The target was a bacterial protein containing an ABM domain. Its binding site lay mainly on helices, with adjoining loop and strand residues.

Target sequence: MSGQQVTVTARLKVKQGLEDRLREEFEPVIALTRSEDGCINYDLHQSIEDPSLFLLHENWASQAILDLHLQQPYIRALGAKAEEFLVEPPEVKLWQQIVNN

Starting nanobody (VHH): QVQLVETGGGLVQPGGSLKLSCAASGSISSGNIMGWYRQAPGKQRELVATMSSRGTIYSEDSVKGRFTISRDNAKNTVYLQMNSLKPEDTAVYYCNAFDLRSLFREYWGQGTQVTVSS

Structure prediction before any mutation:
């Protein structure tokens, strides 16, 4: 039973000089995440104005699918290393799209 | 500070059952994921099963059908019912909690020994 689609934004602030480390860490995660059932998109962005600032923009078919994604071993492994290259914990926000027809 | 306290480990014969319990004390968010990992001697710690506060379960294939994870959100307590235990289930079982608001806030218990032998 699918629920309502969930949009996720994750703001990531990288330690100075470790921007390439973030890209390298996320490369395999992006590939794996996009292959998960119910992942609609999983897109990493770098700020034009501040190269140390990154944004993940994601859409998931339901909250339950997002919850399952967040329990994947490779997500947990990435999270365990994040302190090495991020200045602070990611800022993660969940959204519901206001439907337009 | 969050502290996780495991109980329920012990010695059991093959085919037997045990129920592990882990209670979280301190301030933990309502959006947490709780669960169980295990580490056998000389091996890496491995995931057994986890459950989101909404009830979404992720479990290792080798324990599906034998182990059942459940939780009581009001008590911030997670349980692992282990049935049909085998010698290869022998390990230290660790409780884990993970805060969904921050991918980096992880908490680990001290572990409880489960030994399956005749």

Residues are numbered sequentially along each chain, without an antibody scheme. In the starting complex, the binder's CDR2 lay against target Asp67 and Gln71, while CDR3 gathered around target Arg76 and extended to Pro90. All structures and changes in binding described here were computed, and none was measured. Each candidate was made from, and compared with, the best design so far, termed the incumbent.

## Candidate 1: I33Q/N96Y

The I33Q/N96Y swaps greatly reduced predicted target engagement. Ile33 in CDR1 had packed against target Leu70 and Gln71, and Asn96 in CDR3 had hydrogen-bonded to target Arg76. The candidate could not be placed reliably. Added polarity beside the leucine or crowding beside the arginine may have been responsible.

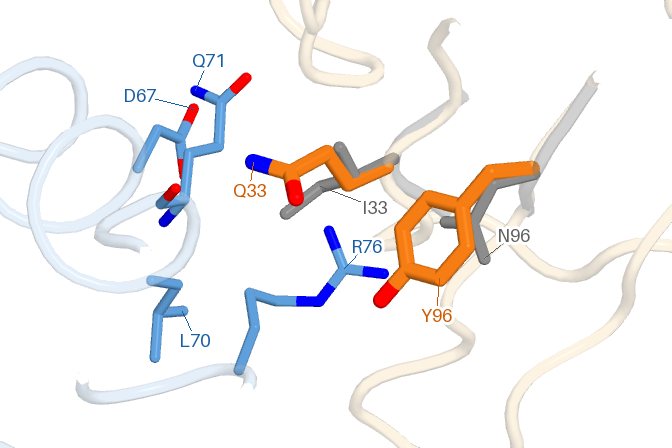
I33Q/N96Y overlaid on the earlier pose near target Leu70, Gln71 and Arg76, with old side chains gray, new ones orange and target residues blue. Each close-up shows one of several predicted models, with close polar atoms joined by dashes; some don't hold up in repeat predictions, and the text doesn't count them.

## Candidate 2: I33R/I57L

With I33R/I57L, the binder was predicted to rank far below the incumbent. No dependable pose emerged. Arginine put a charge where binder Ile33 had met target Leu70, whereas Ile57 in CDR2 had only grazed the target. Position 33 was therefore the likelier cause, although it was never varied alone.

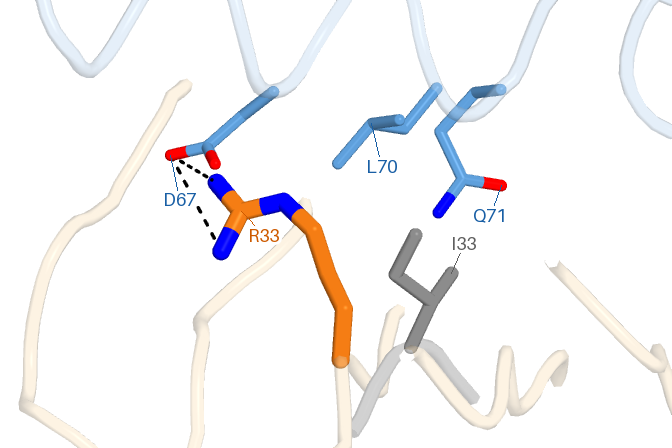
I33R beside target Asp67, Leu70 and Gln71.

## Candidate 3: Y58L

The Y58L candidate performed on par with the incumbent in the predictions and was not retained. Tyr58 in CDR2 had rested against target Gln71 and Pro73, while leucine met Leu68 and Gln71. One nonpolar contact apparently compensated for another, making the aromatic ring dispensable.

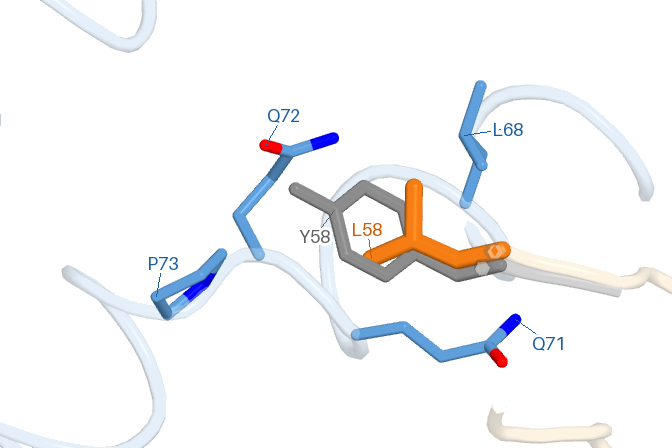
Y58L with target Leu68, Gln71, Gln72 and Pro73.

## Candidate 4: T56F/Y58S

Modelled binding of T56F/Y58S was judged far worse than the incumbent's. Thr56 in CDR2 had packed against target Asp67 and Leu68 and made a backbone hydrogen bond to Gln71. Phenylalanine may have crowded this spot, or serine may have offered too little surface at position 58, but no trustworthy pose was available to check.

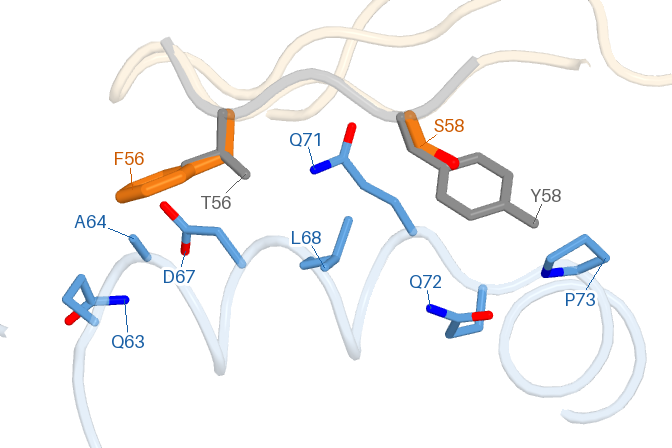
T56F/Y58S superimposed on the earlier pose, near target Asp67, Leu68, Gln71 and Pro73.

## Candidate 5: Y58L/F104E

Compared with the incumbent, the binder carrying Y58L/F104E showed essentially no change in predicted affinity and was set aside. Binder Leu58 lay against target Leu68, Gln71 and Gln72. Phe104 in CDR3 had covered target Gly79, Ala82 and Pro90, whereas glutamate found no lasting partner. Since Y58L alone was neutral, the phenylalanine's packing seemed to contribute little.

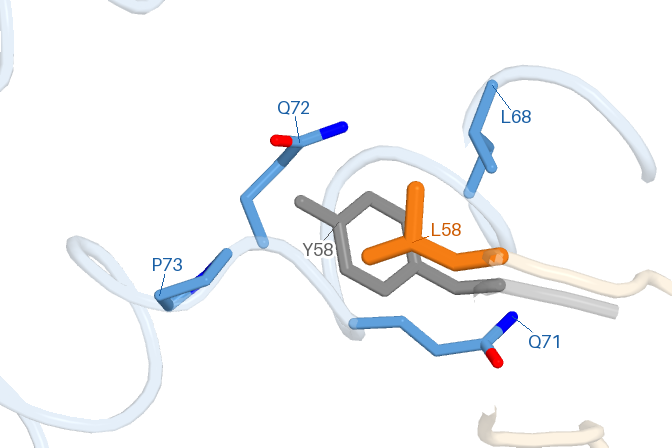
The Y58L swap among target Leu68, Gln71, Gln72 and Pro73.

## Candidate 6: F98N/F104I

The F98N/F104I swaps left computed engagement comparable to that of the incumbent, which stayed in place. In CDR3, Asn98 packed against target Arg76 as phenylalanine had, while Ile104 kept target Pro90 and exchanged Gly79 and Ala82 for Glu83 and Pro89. The salt bridge from binder Glu106 to Arg76 disappeared. Neither ring appeared essential, though opposing effects could have cancelled.

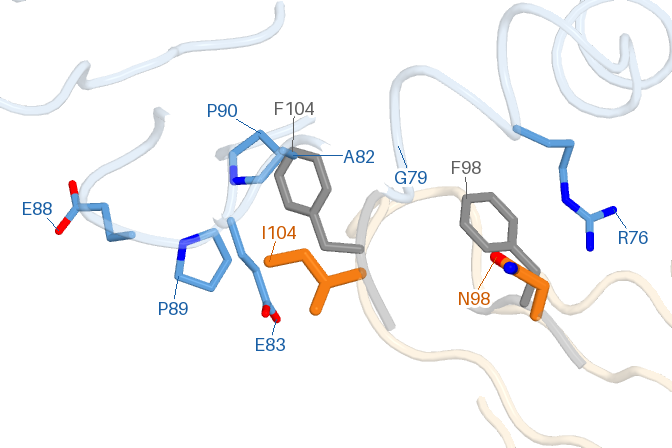
F98N/F104I near target Arg76, Ala82, Glu83, Pro89 and Pro90.

## Candidate 7: T56S/Y58R

With T56S/Y58R, expected binding fell far below the incumbent's, and the pose was uncertain. Serine lacked the methyl group of binder Thr56 near target Leu68, and arginine replaced the ring beside target Pro73 with a flexible, charged chain. Either could have weakened CDR2 packing.

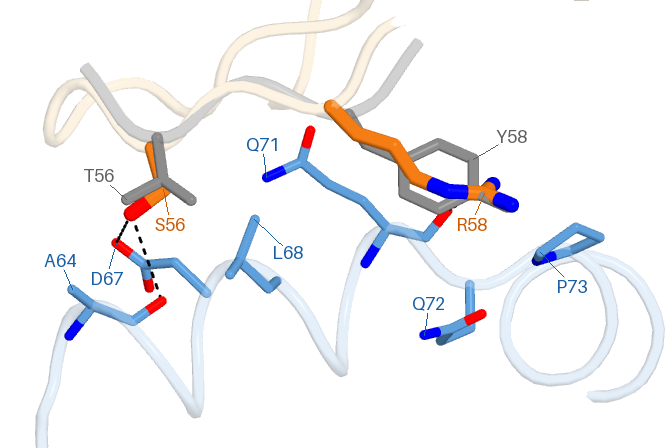
T56S/Y58R beside target Asp67, Leu68, Gln71 and Pro73.

## Candidate 8: T56R/S102V

The T56R/S102V candidate was predicted to perform much worse than the incumbent. It had no convincing placement on the target. Ser102 in CDR3 had made no stable contact, so suspicion fell on binder position 56, where arginine may have fitted poorly despite the opposite charge of target Asp67.

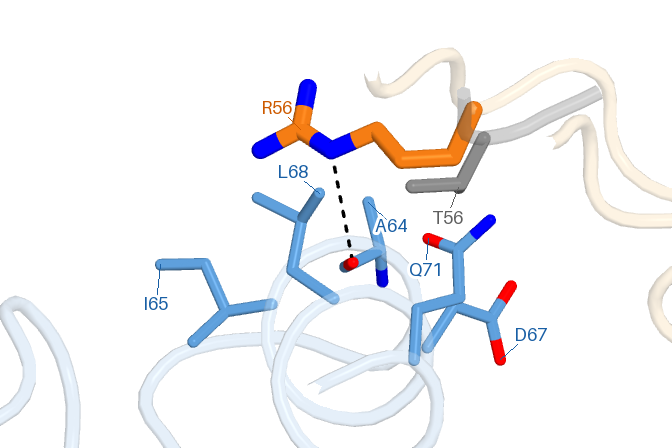
T56R with target Ala64, Asp67, Leu68 and Gln71.

## Candidate 9: R54S

Computed binding of R54S was judged worse than the incumbent's. Arg54 in CDR2 had packed against target Gln63 and formed a salt bridge with Asp67. The new pose was unreliable, but short, neutral serine could not supply that charge pairing. As a single swap, it gave direct evidence for the arginine's value.

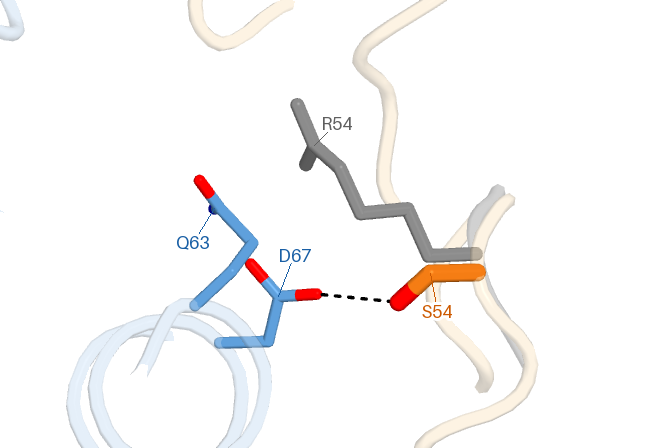
R54S beside target Gln63 and Asp67.

## Candidate 10: R105P

The binder carrying R105P showed a gain in predicted affinity and became the incumbent. Neither arginine nor proline at this CDR3 position held a steady contact with the target, and binder Ile33 lost its packing against target Leu70. The contacts thus did not explain the gain. Proline restricts the backbone and may have favored a suitable loop shape.

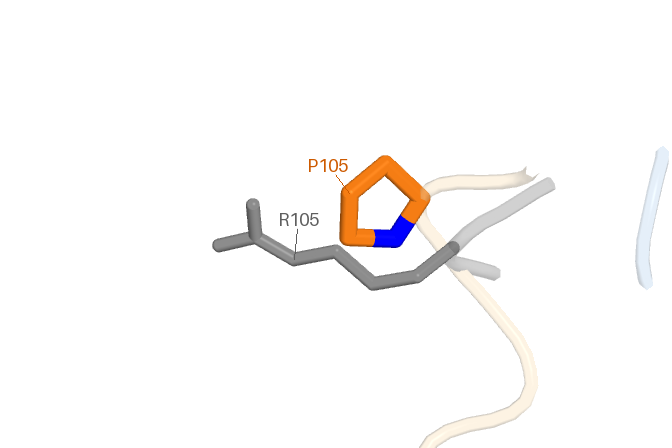
R105P, with no target residue near enough to be drawn.

## Candidate 11: T56Y/R101L

The T56Y/R101L swaps reduced modelled engagement relative to the new incumbent. Binder Tyr56 kept threonine's contacts and added target Ala64, but nearby binder Tyr58 lost contact with target Leu68. In CDR3, Arg101 had only brushed target Pro90 and Val92, whereas Leu101 formed a backbone-to-backbone hydrogen bond with Val92. The added contacts did not prevent a loss, perhaps because the bulky ring disturbed CDR2.

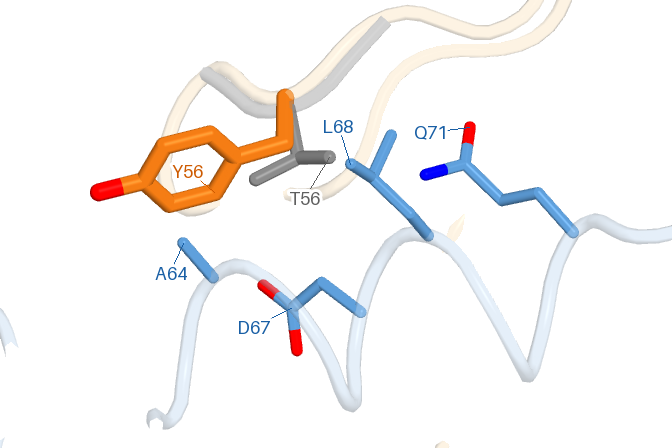
T56Y among target Ala64, Asp67, Leu68 and Gln71.

## Candidate 12: R101E/E106Y

With R101E/E106Y, the binder ranked below the incumbent in predicted binding. Its Glu101 made no persistent contact. Glu106 in CDR3 had formed a salt bridge with target Arg76; tyrosine instead hydrogen-bonded to that residue's backbone and packed against it and Ala80. Binder Ile33 regained target Leu70. Losing the salt bridge may have mattered, but Candidate 6 had tolerated that loss, so the charge reversal at position 101 was also suspect.

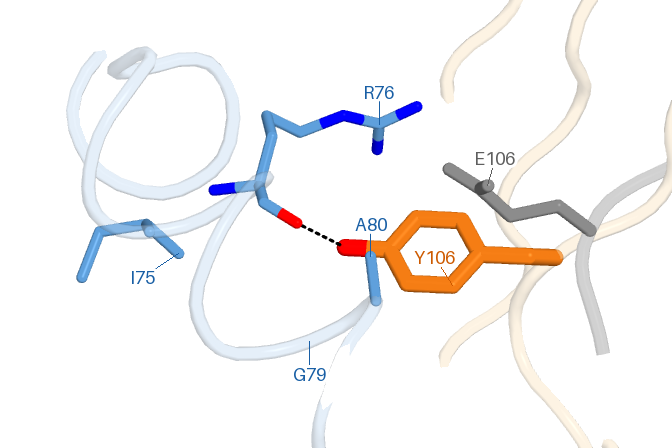
E106Y near target Ile75, Arg76, Gly79 and Ala80.

## Candidate 13: T56V/L103W

The T56V/L103W candidate outperformed the incumbent in the predictions, and both swaps were carried forward alongside R105P. Binder Val56, similar in shape to threonine but nonpolar, preserved the earlier contacts and added target Ala64. Leu103 in CDR3 had scarcely reached target Leu70 and Arg76, whereas tryptophan settled against Leu12, Phe26, Leu78, Gly79, Ala82, Leu86 and Pro90. Covering this hydrophobic surface with a broad ring was a plausible source of the gain, although neither swap was tested alone.

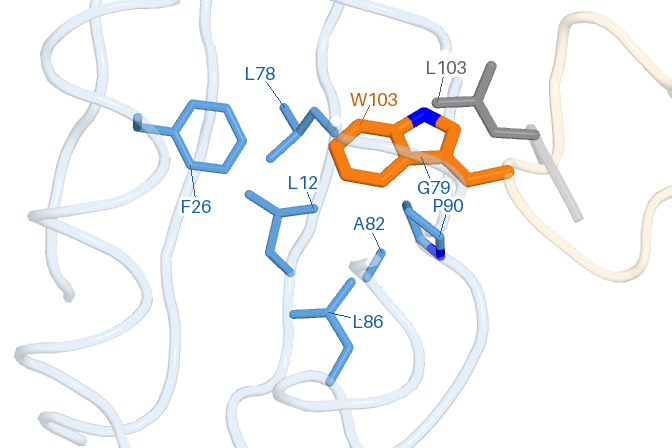
L103W with target Leu12, Phe26, Leu78, Gly79, Ala82, Leu86 and Pro90.

## Candidate 14: R101L/F104E

Predicted binding of R101L/F104E was judged better, and this candidate replaced the incumbent. Binder Leu101 packed against target Leu70 and Leu94, where arginine had merely skimmed Pro90 and Val92. Binder Phe104 had by then lain against target Ala82, Glu83, Glu88 and Pro89, while glutamate held no steady contact. Elsewhere in CDR3, Leu100 shifted from target Leu70 to Ile75, and Trp103 gained target Pro89 while losing Leu12 and Phe26.

Packing between leucines offered a reasonable explanation. However, R101L had earlier appeared in a losing pair and F104E in a neutral one, so the benefit may have depended on the surrounding sequence.

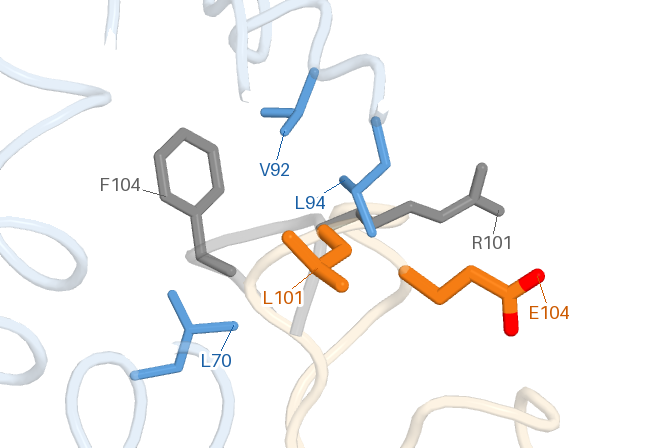
R101L/F104E, with the old binder overlaid on the new pose, near target Leu70, Val92 and Leu94.

## Candidate 15: Y58L

In this background, the binder carrying Y58L showed no appreciable change in computed affinity, and tyrosine was kept. Leucine maintained the packing against target Leu68, Gln71 and Gln72 but gave up Pro73. As before, a smaller hydrophobic side chain seemed sufficient.

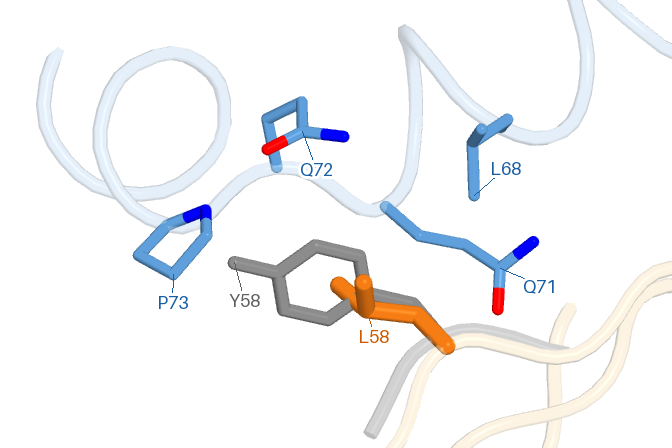
Y58L next to target Leu68, Gln71, Gln72 and Pro73.

## Candidate 16: Y58L/L100K

The Y58L/L100K swaps sharply reduced predicted engagement relative to the incumbent. Binder Leu58 retained only target Leu68 and Gln71. Lys100 in CDR3 lay against target Leu70 as well as leucine's former partner, Ile75. Binder Trp103 traded target Gly79 for Glu83, and binder Tyr37 and Leu101 gained packing against target Arg76 and Val92, respectively. Because Y58L alone was neutral, the loss pointed to L100K, probably through the cost of placing a charge among nonpolar side chains.

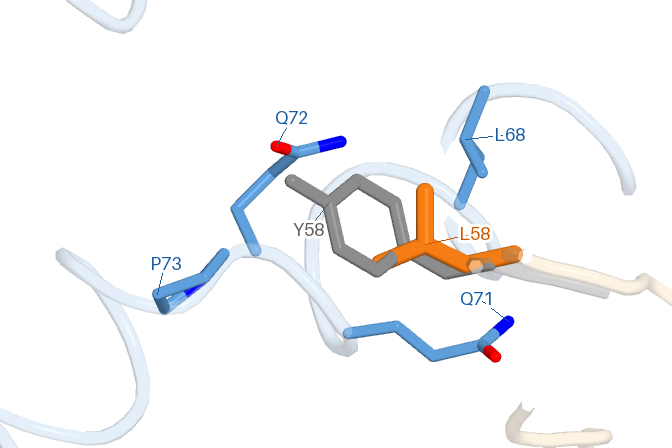
The Y58L swap beside target Leu68, Gln71, Gln72 and Pro73.

## Candidate 17: Y58L/E106D

With Y58L/E106D, the binder was expected to rank alongside the incumbent, and neither swap was adopted. Binder Leu58 again kept target Leu68, Gln71 and Gln72 without Pro73, and Asp106 preserved the salt bridge to target Arg76. Binder Thr50 gained packing against target Gln71, while binder Leu100 lost target Ile75. The shorter acid apparently served as well as glutamate.

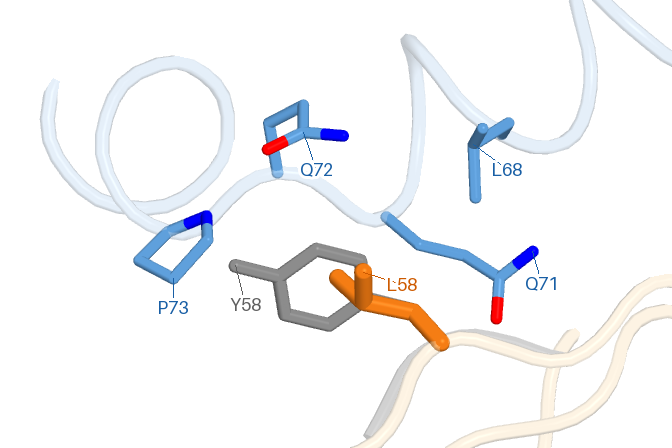
Y58L shown with target Leu68, Gln71, Gln72 and Pro73.

## The final design and the target's preferences

The best design was Candidate 14, carrying T56V/R101L/L103W/F104E/R105P. Its predicted binding was far better than that of the starting nanobody, with moderate confidence in the modelled interface.

Final sequence: QVQLVETGGGLVQPGGSLKLSCAASGSISSGNIMGWYRQAPGKQRELVATMSSRGVIYSEDSVKGRFTISRDNAKNTVYLQMNSLKPEDTAVYYCNAFDLLSWEPEYWGQGTQVTVSS

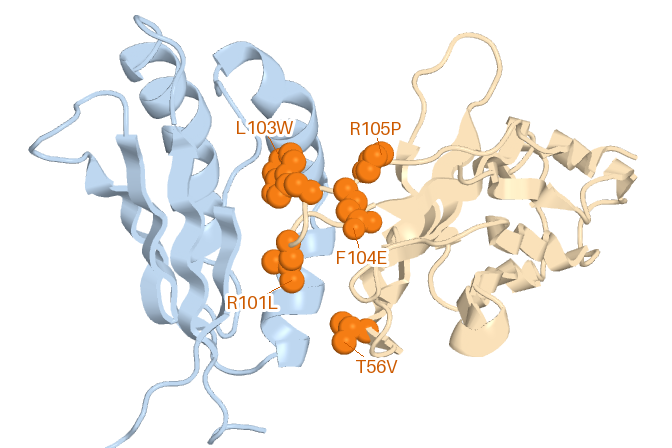
The final complex, with the target pale blue, the binder pale orange and side chains that differ from the start as orange spheres.

The predictions favored a binder that kept its polar anchors. Binder Arg54 and Ser52 engaged target Asp67, and binder Thr50 and the backbone at positions 51 and 56 hydrogen-bonded to target Gln71. Target Arg76 was met by binder Tyr37, Asn96 and either acidic residue at position 106.

Around these anchors, the predictions favored hydrophobic side chains on the binder: isoleucine at 33, compact valine at 56, tyrosine or leucine at 58, and leucines at 100 and 101 facing target Ile75, Leu70 and Leu94. The preferred CDR3 also had tryptophan at 103, over target Gly79, Ala82, Pro89 and Pro90, and proline at 105, while position 104 needed no aromatic ring.

The clearest swaps to avoid were serine in place of binder Arg54 and lysine at 100. On the weaker evidence of paired swaps, the predictions also disfavored glutamine or arginine at 33, large side chains at 56, and serine or arginine at 58.